The binder covers a surface of the YlxR family protein from Atribacterota made up of a helix near the C-terminus, a neighbouring nonpolar patch and a proline-containing loop. The binder is a nanobody (VHH). Structures and binding outcomes alike come from prediction, and none has been measured.

Target sequence: MARKIPIRTCIGCRERKEKKALIRLVKGEEGIEIDPTGKKAGRGFYLCPRRECIDKLNLKNLSHALRAEVREEELKKLKEVLGSYVESQEKEVNNV

Starting nanobody: QVQLVESGGGLVQAGGSLRLSCAASGFTASNPNMAWFRRAPGKEREFVAYIIGPVGYTEYTDSVKGRFTISRDHAKNTVSLQMNSLRPEDTAVYYCAKFLHVDGELRFYWGQGTRVTVSA

Computed backbone of the complex, before any changes:
Amino acid sequence: MARKIPIRTCIGCRERKEKKALIRLVKGEEGIEIDPTGKKAGRGFYLCPRRECIDKLNLKNLSHALRAEVREEELKKLKEVLGSYVESQEKEVNNV
Amino acid sequence: QVQLVESGGGLVQAGGSLRLSCAASGFTASNPNMAWFRRAPGKEREFVAYIIGPVGYTEYTDSVKGRFTISRDHAKNTVSLQMNSLRPEDTAVYYCAKFLHVDGELRFYWGQGTRVTVSA
């Protein structure tokens, strides 16, 4: 019980990874949002912080994960948010 | 080396306003992901708001929506929290945070906190 390693599956590449290596996204009342602490209540899914995995998001896999319809504009906005997030992380790592 | 310093806390009457600020140092100026958390007496630290990405996408916990506004100054590497229509239940120590993936792991950097007390 004391040394449990939480493992989650990336919705994009479908690989199993440690939870802390992934971005958690949560369906909230007003849409899909990034949950950086992993503690926000609600239905969540996980994604690698990589463009390849962002590019694999589509209406089908998002709708399935959220059990709700996802509009093209919601998908577009989500990809923009995630792209911006991943780009900022890459810059921080490269500058260190 | 990495530092986050909050300021702007204090005592305010219910219905009043405060603006918190957080200055970050020891990071590159390009890391846009910052958040505010708070810890009320006897409770665990809880999420309040974040602002992420170069565009500045924001989210808020339900209890503060419409009352609090997070904003960021990229050039000064600062984040602010404008708190309006304050209530006694907003009384807490407010913490600034910066978060990013480093070496494949999500990491948080925390300030020491600034106290906000809202009197009835």

Numbering is sequential along each chain, with no antibody scheme applied. Initially, CDR1 meets the target helix at Tyr85, Ser88 and Asn95, while CDR2 spans target Ile34, Val81 and Ser84. CDR3 reaches target Lys20, Ile23, Pro36 and Tyr85. Each round mutates the best design so far, called the parent, and is compared with it.

## Round 1

Gly53→Glu + Pro54→Leu + Leu100→Phe + Phe108→Arg underperforms the starting design in silico and is dropped. In the parent, Gly53 and Pro54 lie by target Ser84, Leu100 meets target Gln89 and Glu92, and Phe108 covers target Pro36 and Thr37. Arginine may suit the proline surface poorly, but the variant has no reliable pose and the four effects cannot be separated.

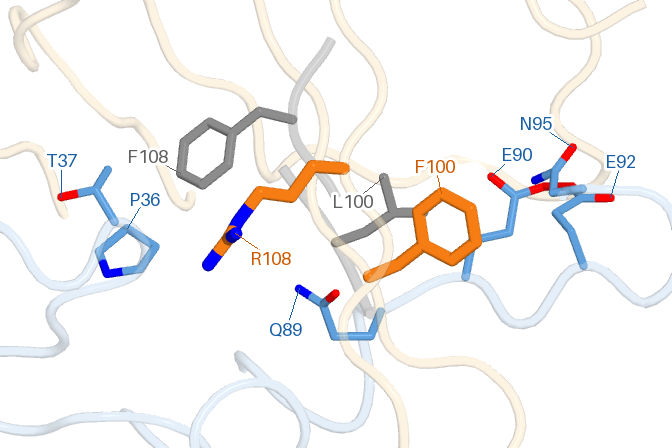
Leu100→Phe + Phe108→Arg near target Pro36, Thr37, Gln89 and Glu92, with old side chains gray, new ones orange and target residues blue. Dashes in these pictures mark polar contacts in a single prediction; the description keeps to bonds found in a majority of the models.

## Round 2

His101→Tyr + Phe108→Trp comes out ahead in the prediction and becomes the parent. In CDR3, Tyr101 keeps histidine's packing against target Ala21, Ile23, Pro49 and Tyr85, extends it to Leu22 and Gln89, and trades a hydrogen bond to Tyr85 for one to the Leu22 backbone. Trp108 holds target Pro36 but loses Thr37, and binder Ile52 shifts from target Val81 to Tyr85. The broader packing may help in this background, although neither mutation is tested alone.

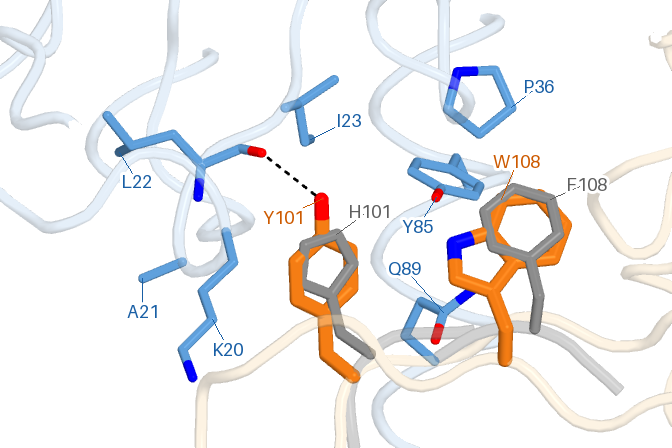
His101→Tyr + Phe108→Trp beside target Leu22, Ile23, Pro36 and Tyr85.

## Round 3

Leu100→Tyr + Tyr101→Ile is predicted to bind far more weakly, so the parent stands. Binder Leu100 had rested against target Glu92, and Tyr101 had filled the patch around target Ile23. No dependable pose emerges, but isoleucine offers neither a flat ring nor a side-chain hydrogen bond, a plausible cost at this patch.

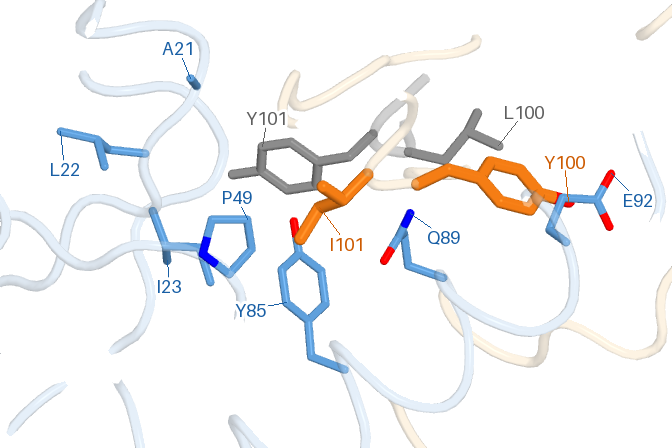
Leu100→Tyr + Tyr101→Ile with target Ile23, Pro49, Tyr85 and Glu92.

## Round 4

With Ala29→Ser + Asn31→Leu in CDR1, predicted affinity decreases, and the pair is set aside. Ala29 has no consistent target contact, whereas Asn31 touches and hydrogen-bonds to target Glu92. Leucine cannot supply that bond, which may matter, though the variant's placement is uncertain.

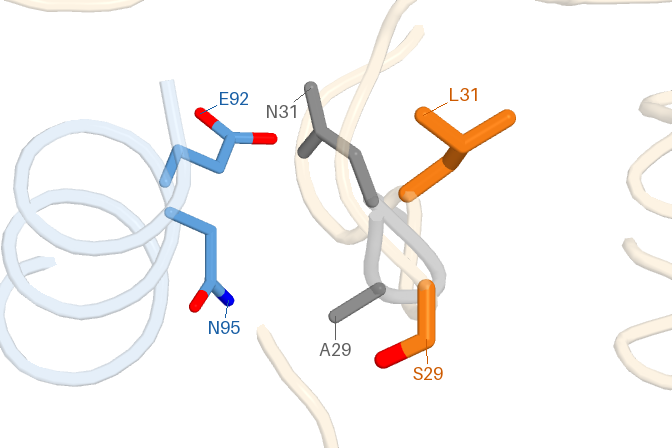
Ala29→Ser + Asn31→Leu, overlaid on the parent's pose near target Glu92 and Asn95.

## Round 5

Ala29→Trp + Asn31→Tyr comes out behind in the prediction and is not kept. Trp29 finds no lasting partner, and Tyr31 only grazes target Ser88 and Glu92, without asparagine's hydrogen bond. The added bulk apparently brings too little packing to compensate.

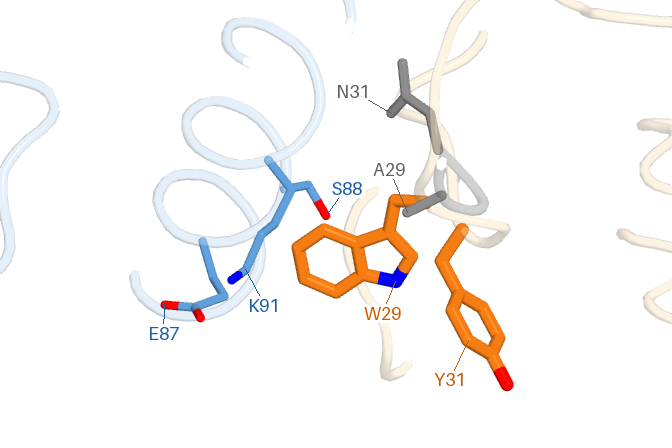
Ala29→Trp + Asn31→Tyr near target Glu87, Ser88 and Lys91, with the parent overlaid on the variant's pose.

## Round 6

Pro32→Tyr + Leu100→Gly outperforms the parent by a wide margin in silico, and both mutations are carried forward. In CDR1, Pro32 only brushed target Glu92, whereas Tyr32 lies against Ser88 of the target helix. In CDR3, Gly100 gives up leucine's contact with target Glu92 and just reaches Gln89.

Elsewhere, binder Asn33 moves its hydrogen bond from target Ser88 to the Tyr85 backbone, and framework Glu44 gains a salt bridge to target Lys39. Binder Ile52 regains target Val81, while binder Pro54 leaves target Ser84. Removing the leucine may make room for the new ring against the helix, but the credit belongs to the pair.

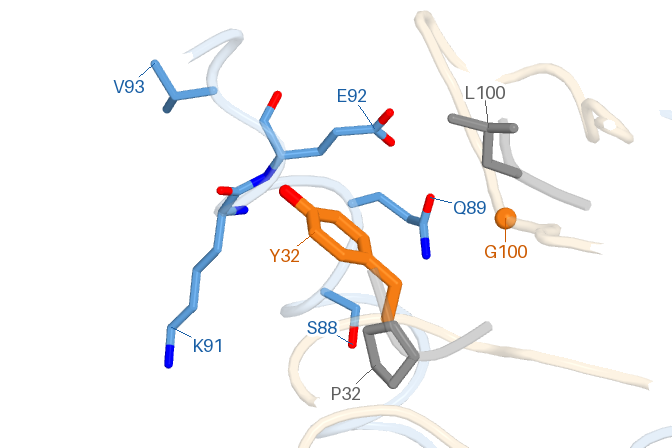
Pro32→Tyr + Leu100→Gly beside target Ser88, Gln89 and Glu92.

## Round 7

Val55→Gly + Tyr101→Arg is predicted to be strongly damaging and is discarded. In the parent, CDR2 Val55 contacts target Glu80 and Ser84, and Tyr101 now hydrogen-bonds to the backbone of target Leu22 and Ile23. The variant cannot be placed reliably, but a flexible, charged arginine is probably a poor match for the largely nonpolar site of the ring.

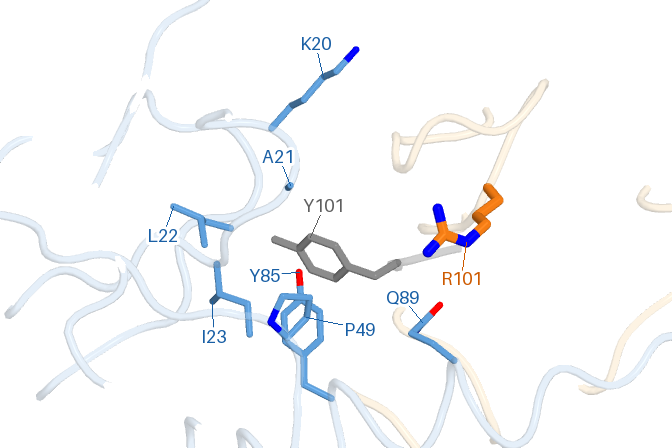
Tyr101→Arg, overlaid on the parent's pose among target Leu22, Ile23, Pro49 and Tyr85.

## Round 8

Predicted affinity decreases sharply with Gly53→Asn + Tyr57→Met, leaving the parent in place. In CDR2, Gly53 skims target Ser84 and Ser88, and Tyr57 leans on target Lys77 and Val81. Asparagine might crowd the helix and methionine might cover it less well, but there is no trustworthy pose to check either idea.

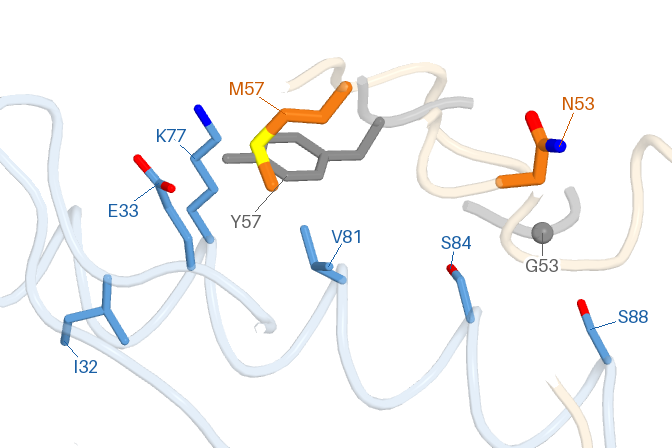
Gly53→Asn + Tyr57→Met with target Lys77, Val81, Ser84 and Ser88.

## Round 9

Ile52→Gln + Tyr57→Met falls far behind in the prediction and is rejected. Binder Ile52 normally sits against target Val81, Ser84 and Tyr85, where a polar amide could be costly to bury. The variant's pose is unresolved, and because Tyr57→Met is shared with round 8, loss of that ring could contribute to both results.

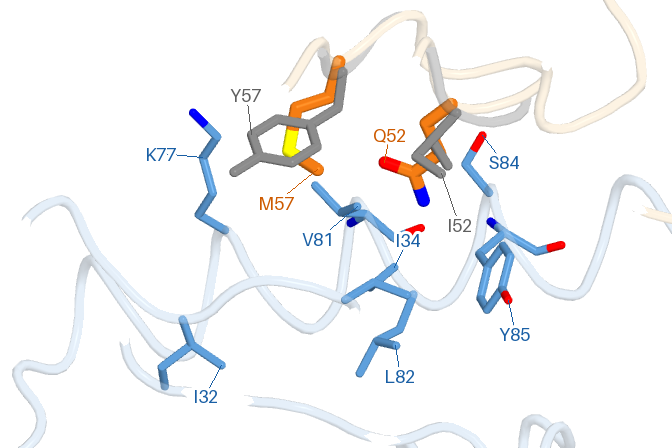
Ile52→Gln + Tyr57→Met, overlaid on the parent's pose near target Lys77, Val81 and Tyr85.

## Round 10

The Tyr101→Phe + Leu106→Thr variant is predicted to bind more weakly and is not retained. Phe101 still fills the patch around target Ile23 but, lacking a hydroxyl, loses the hydrogen bonds to the target backbone. Further along CDR3, Leu106 had paired its backbone with that of target Lys20 and rested on target Pro36, while Thr106 makes only glancing contact with them. Ring packing alone seems insufficient to offset these losses.

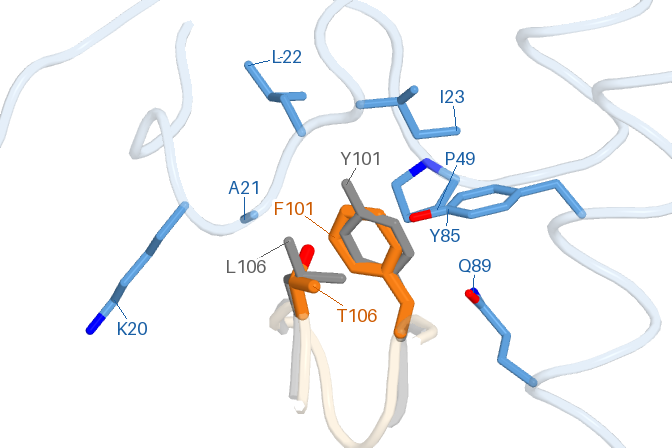
Tyr101→Phe + Leu106→Thr beside target Lys20, Leu22, Ile23 and Tyr85.

## Round 11

Val55→Tyr + Leu106→Tyr greatly underperforms in silico, and the parent is unchanged. Both original residues hydrogen-bond through their backbones, Val55 to target Ser84 and Leu106 to target Lys20. Large rings could obstruct such close approaches, although the prediction settles on no clear arrangement.

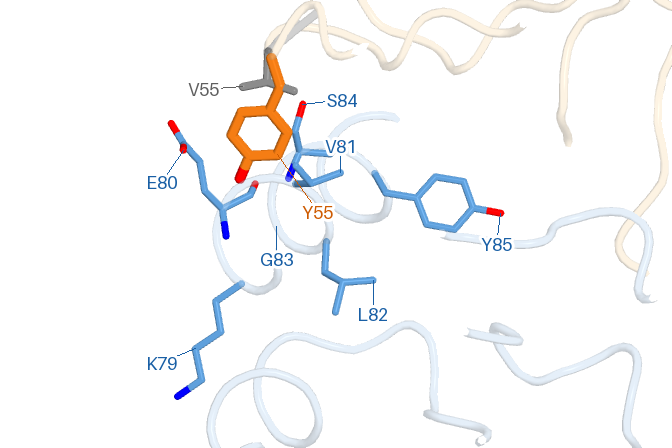
Val55→Tyr, overlaid on the parent's pose near target Glu80, Val81 and Ser84.

## Round 12

For Asn33→Asp + Ile52→Phe + Glu105→Asp + Leu106→Glu, predicted affinity decreases steeply, and none is kept. In the parent, Asn33 and Ile52 both contact target Tyr85. Binder Glu105 forms a salt bridge with target Lys20 but also lies near target Glu18. Extra negative charge at neighbouring position 106 could add repulsion while removing nonpolar packing, but with four mutations and no reliable pose the cause remains open.

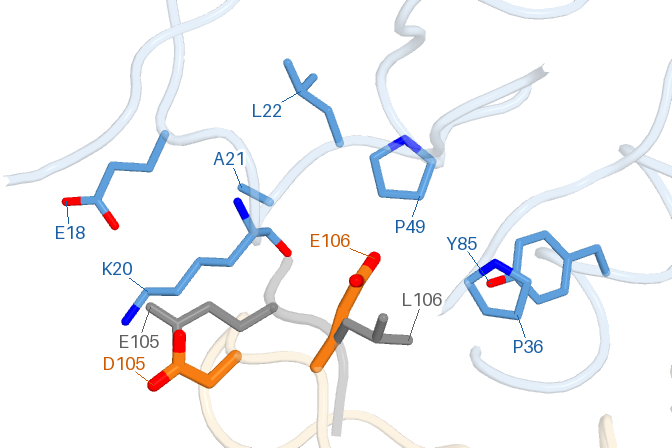
Glu105→Asp + Leu106→Glu, overlaid on the parent's pose near target Glu18, Lys20 and Pro36.

## Round 13

Tyr32→Phe + Phe99→Val + Tyr101→Gly + Gly104→Leu is predicted to be severely damaging and goes no further. The parent's Tyr32 meets target Ser88, and its Gly104 grazes target Ala21. Binder Phe99 and Tyr101 both press on target Tyr85, with Phe99 also covering target Pro36. Removing both rings probably hollows out the interface, though the variant's position is uncertain.

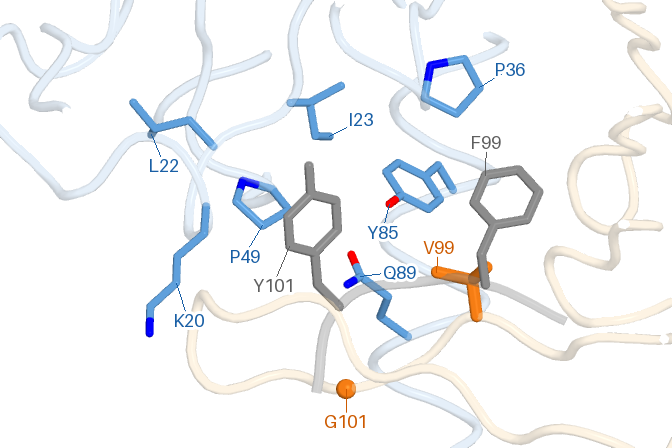
Phe99→Val + Tyr101→Gly with target Ile23, Pro36, Pro49 and Tyr85.

## Round 14

Tyr32→His + Leu106→Glu is predicted to bind much more weakly, so the parent stays. His32 keeps contact with target Ser88, bonds to its backbone and also reaches target Glu92. Glu106 loses the backbone bond to target Lys20 and most of the contact with Pro36. This suggests that position 106 is the larger liability, without isolating it.

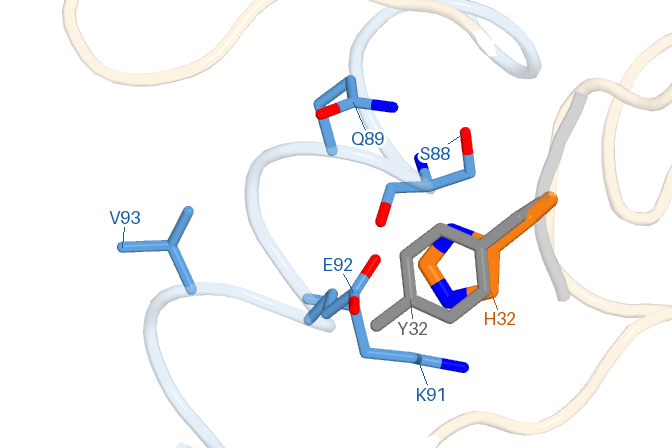
Tyr32→His beside target Ser88, Lys91 and Glu92.

## Round 15

Tyr32→Leu + Phe99→Asp comes out far behind in the prediction and is dropped. Leu32 scarcely reaches target Ser88, while Asp99 hydrogen-bonds to target Tyr85 and Gln89 but no longer covers Pro36. The binder shifts, and its Glu59 replaces its Tyr50 in bonding to the backbone of target Ile34. New polar contacts apparently do not make up for the lost aromatic packing.

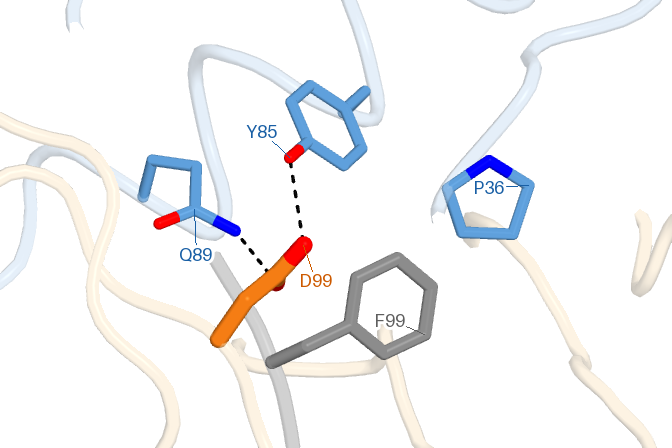
Phe99→Asp with target Pro36, Tyr85 and Gln89.

## Round 16

With Val55→Gly + Tyr101→His + Asp103→Arg + Trp108→Phe, predicted affinity increases, and all four are kept. Gly55 loses valine's packing but preserves the backbone bond to target Ser84. His101 occupies the same patch as tyrosine, hydrogen-bonding to target Tyr85 and the backbone of Lys20 and Leu22. In CDR3, Arg103 reaches target Val96, whereas aspartate had no stable partner, and Phe108 recovers target Thr37.

Binder Asn31 and Ile52 gain contacts with target Lys91 and Ile34, respectively. Binder Asn33 returns its hydrogen bond to target Ser88, and binder Leu106 leaves target Pro36. No single mutation can be credited, but the presence of Gly55 here points to Arg101 as the likelier problem in round 7.

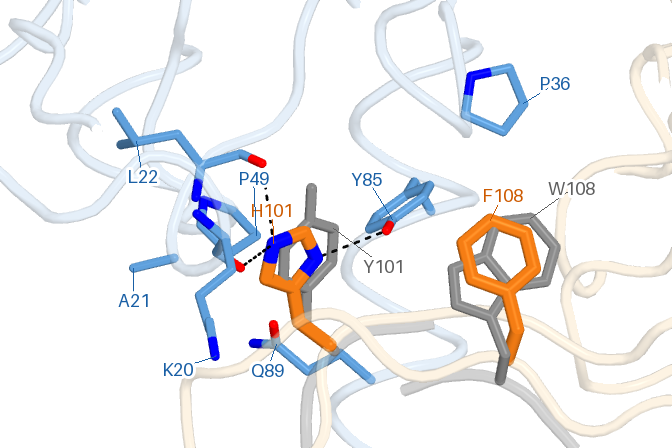
Tyr101→His + Trp108→Phe beside target Lys20, Leu22, Pro36 and Tyr85.

## The resulting design

The round 16 variant is the best overall and is predicted to bind far more tightly than the start. Its net mutations are Pro32→Tyr + Val55→Gly + Leu100→Gly + Asp103→Arg, since positions 101 and 108 have reverted. In its confidently modelled interface, binder Tyr32 lies along target Ser88, Lys91 and Glu92 and hydrogen-bonds to Asn95.

Final nanobody: QVQLVESGGGLVQAGGSLRLSCAASGFTASNYNMAWFRRAPGKEREFVAYIIGPGGYTEYTDSVKGRFTISRDHAKNTVSLQMNSLRPEDTAVYYCAKFGHVRGELRFYWGQGTRVTVSA

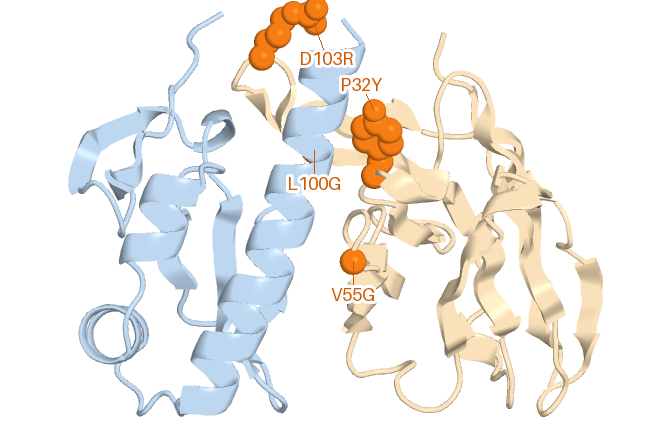
The final complex, with the target pale blue, the binder pale orange and side chains that differ from the start as orange spheres.

## What the predictions favor

The predictions favor CDR3 rings around target Tyr85 and Pro36: phenylalanine at binder position 99, phenylalanine or tryptophan at 108, and at 101 a ring that can also hydrogen-bond, either histidine or tyrosine. Leucine is preferred at 106, where the backbone pairs with target Lys20. Along the target helix, they favor binder Tyr32 together with Gly100, and retention of nonpolar Ile52, aromatic Tyr57 and polar Asn31 and Asn33. Position 55 can make its backbone bond without a side chain.

They disfavor variants with charged residues at binder positions 99, 101, 106 or 108, without a ring at 57, 99 or 101, or with added bulk at 31, 53 or 55. Every round combines mutations, so each single-position preference remains an inference.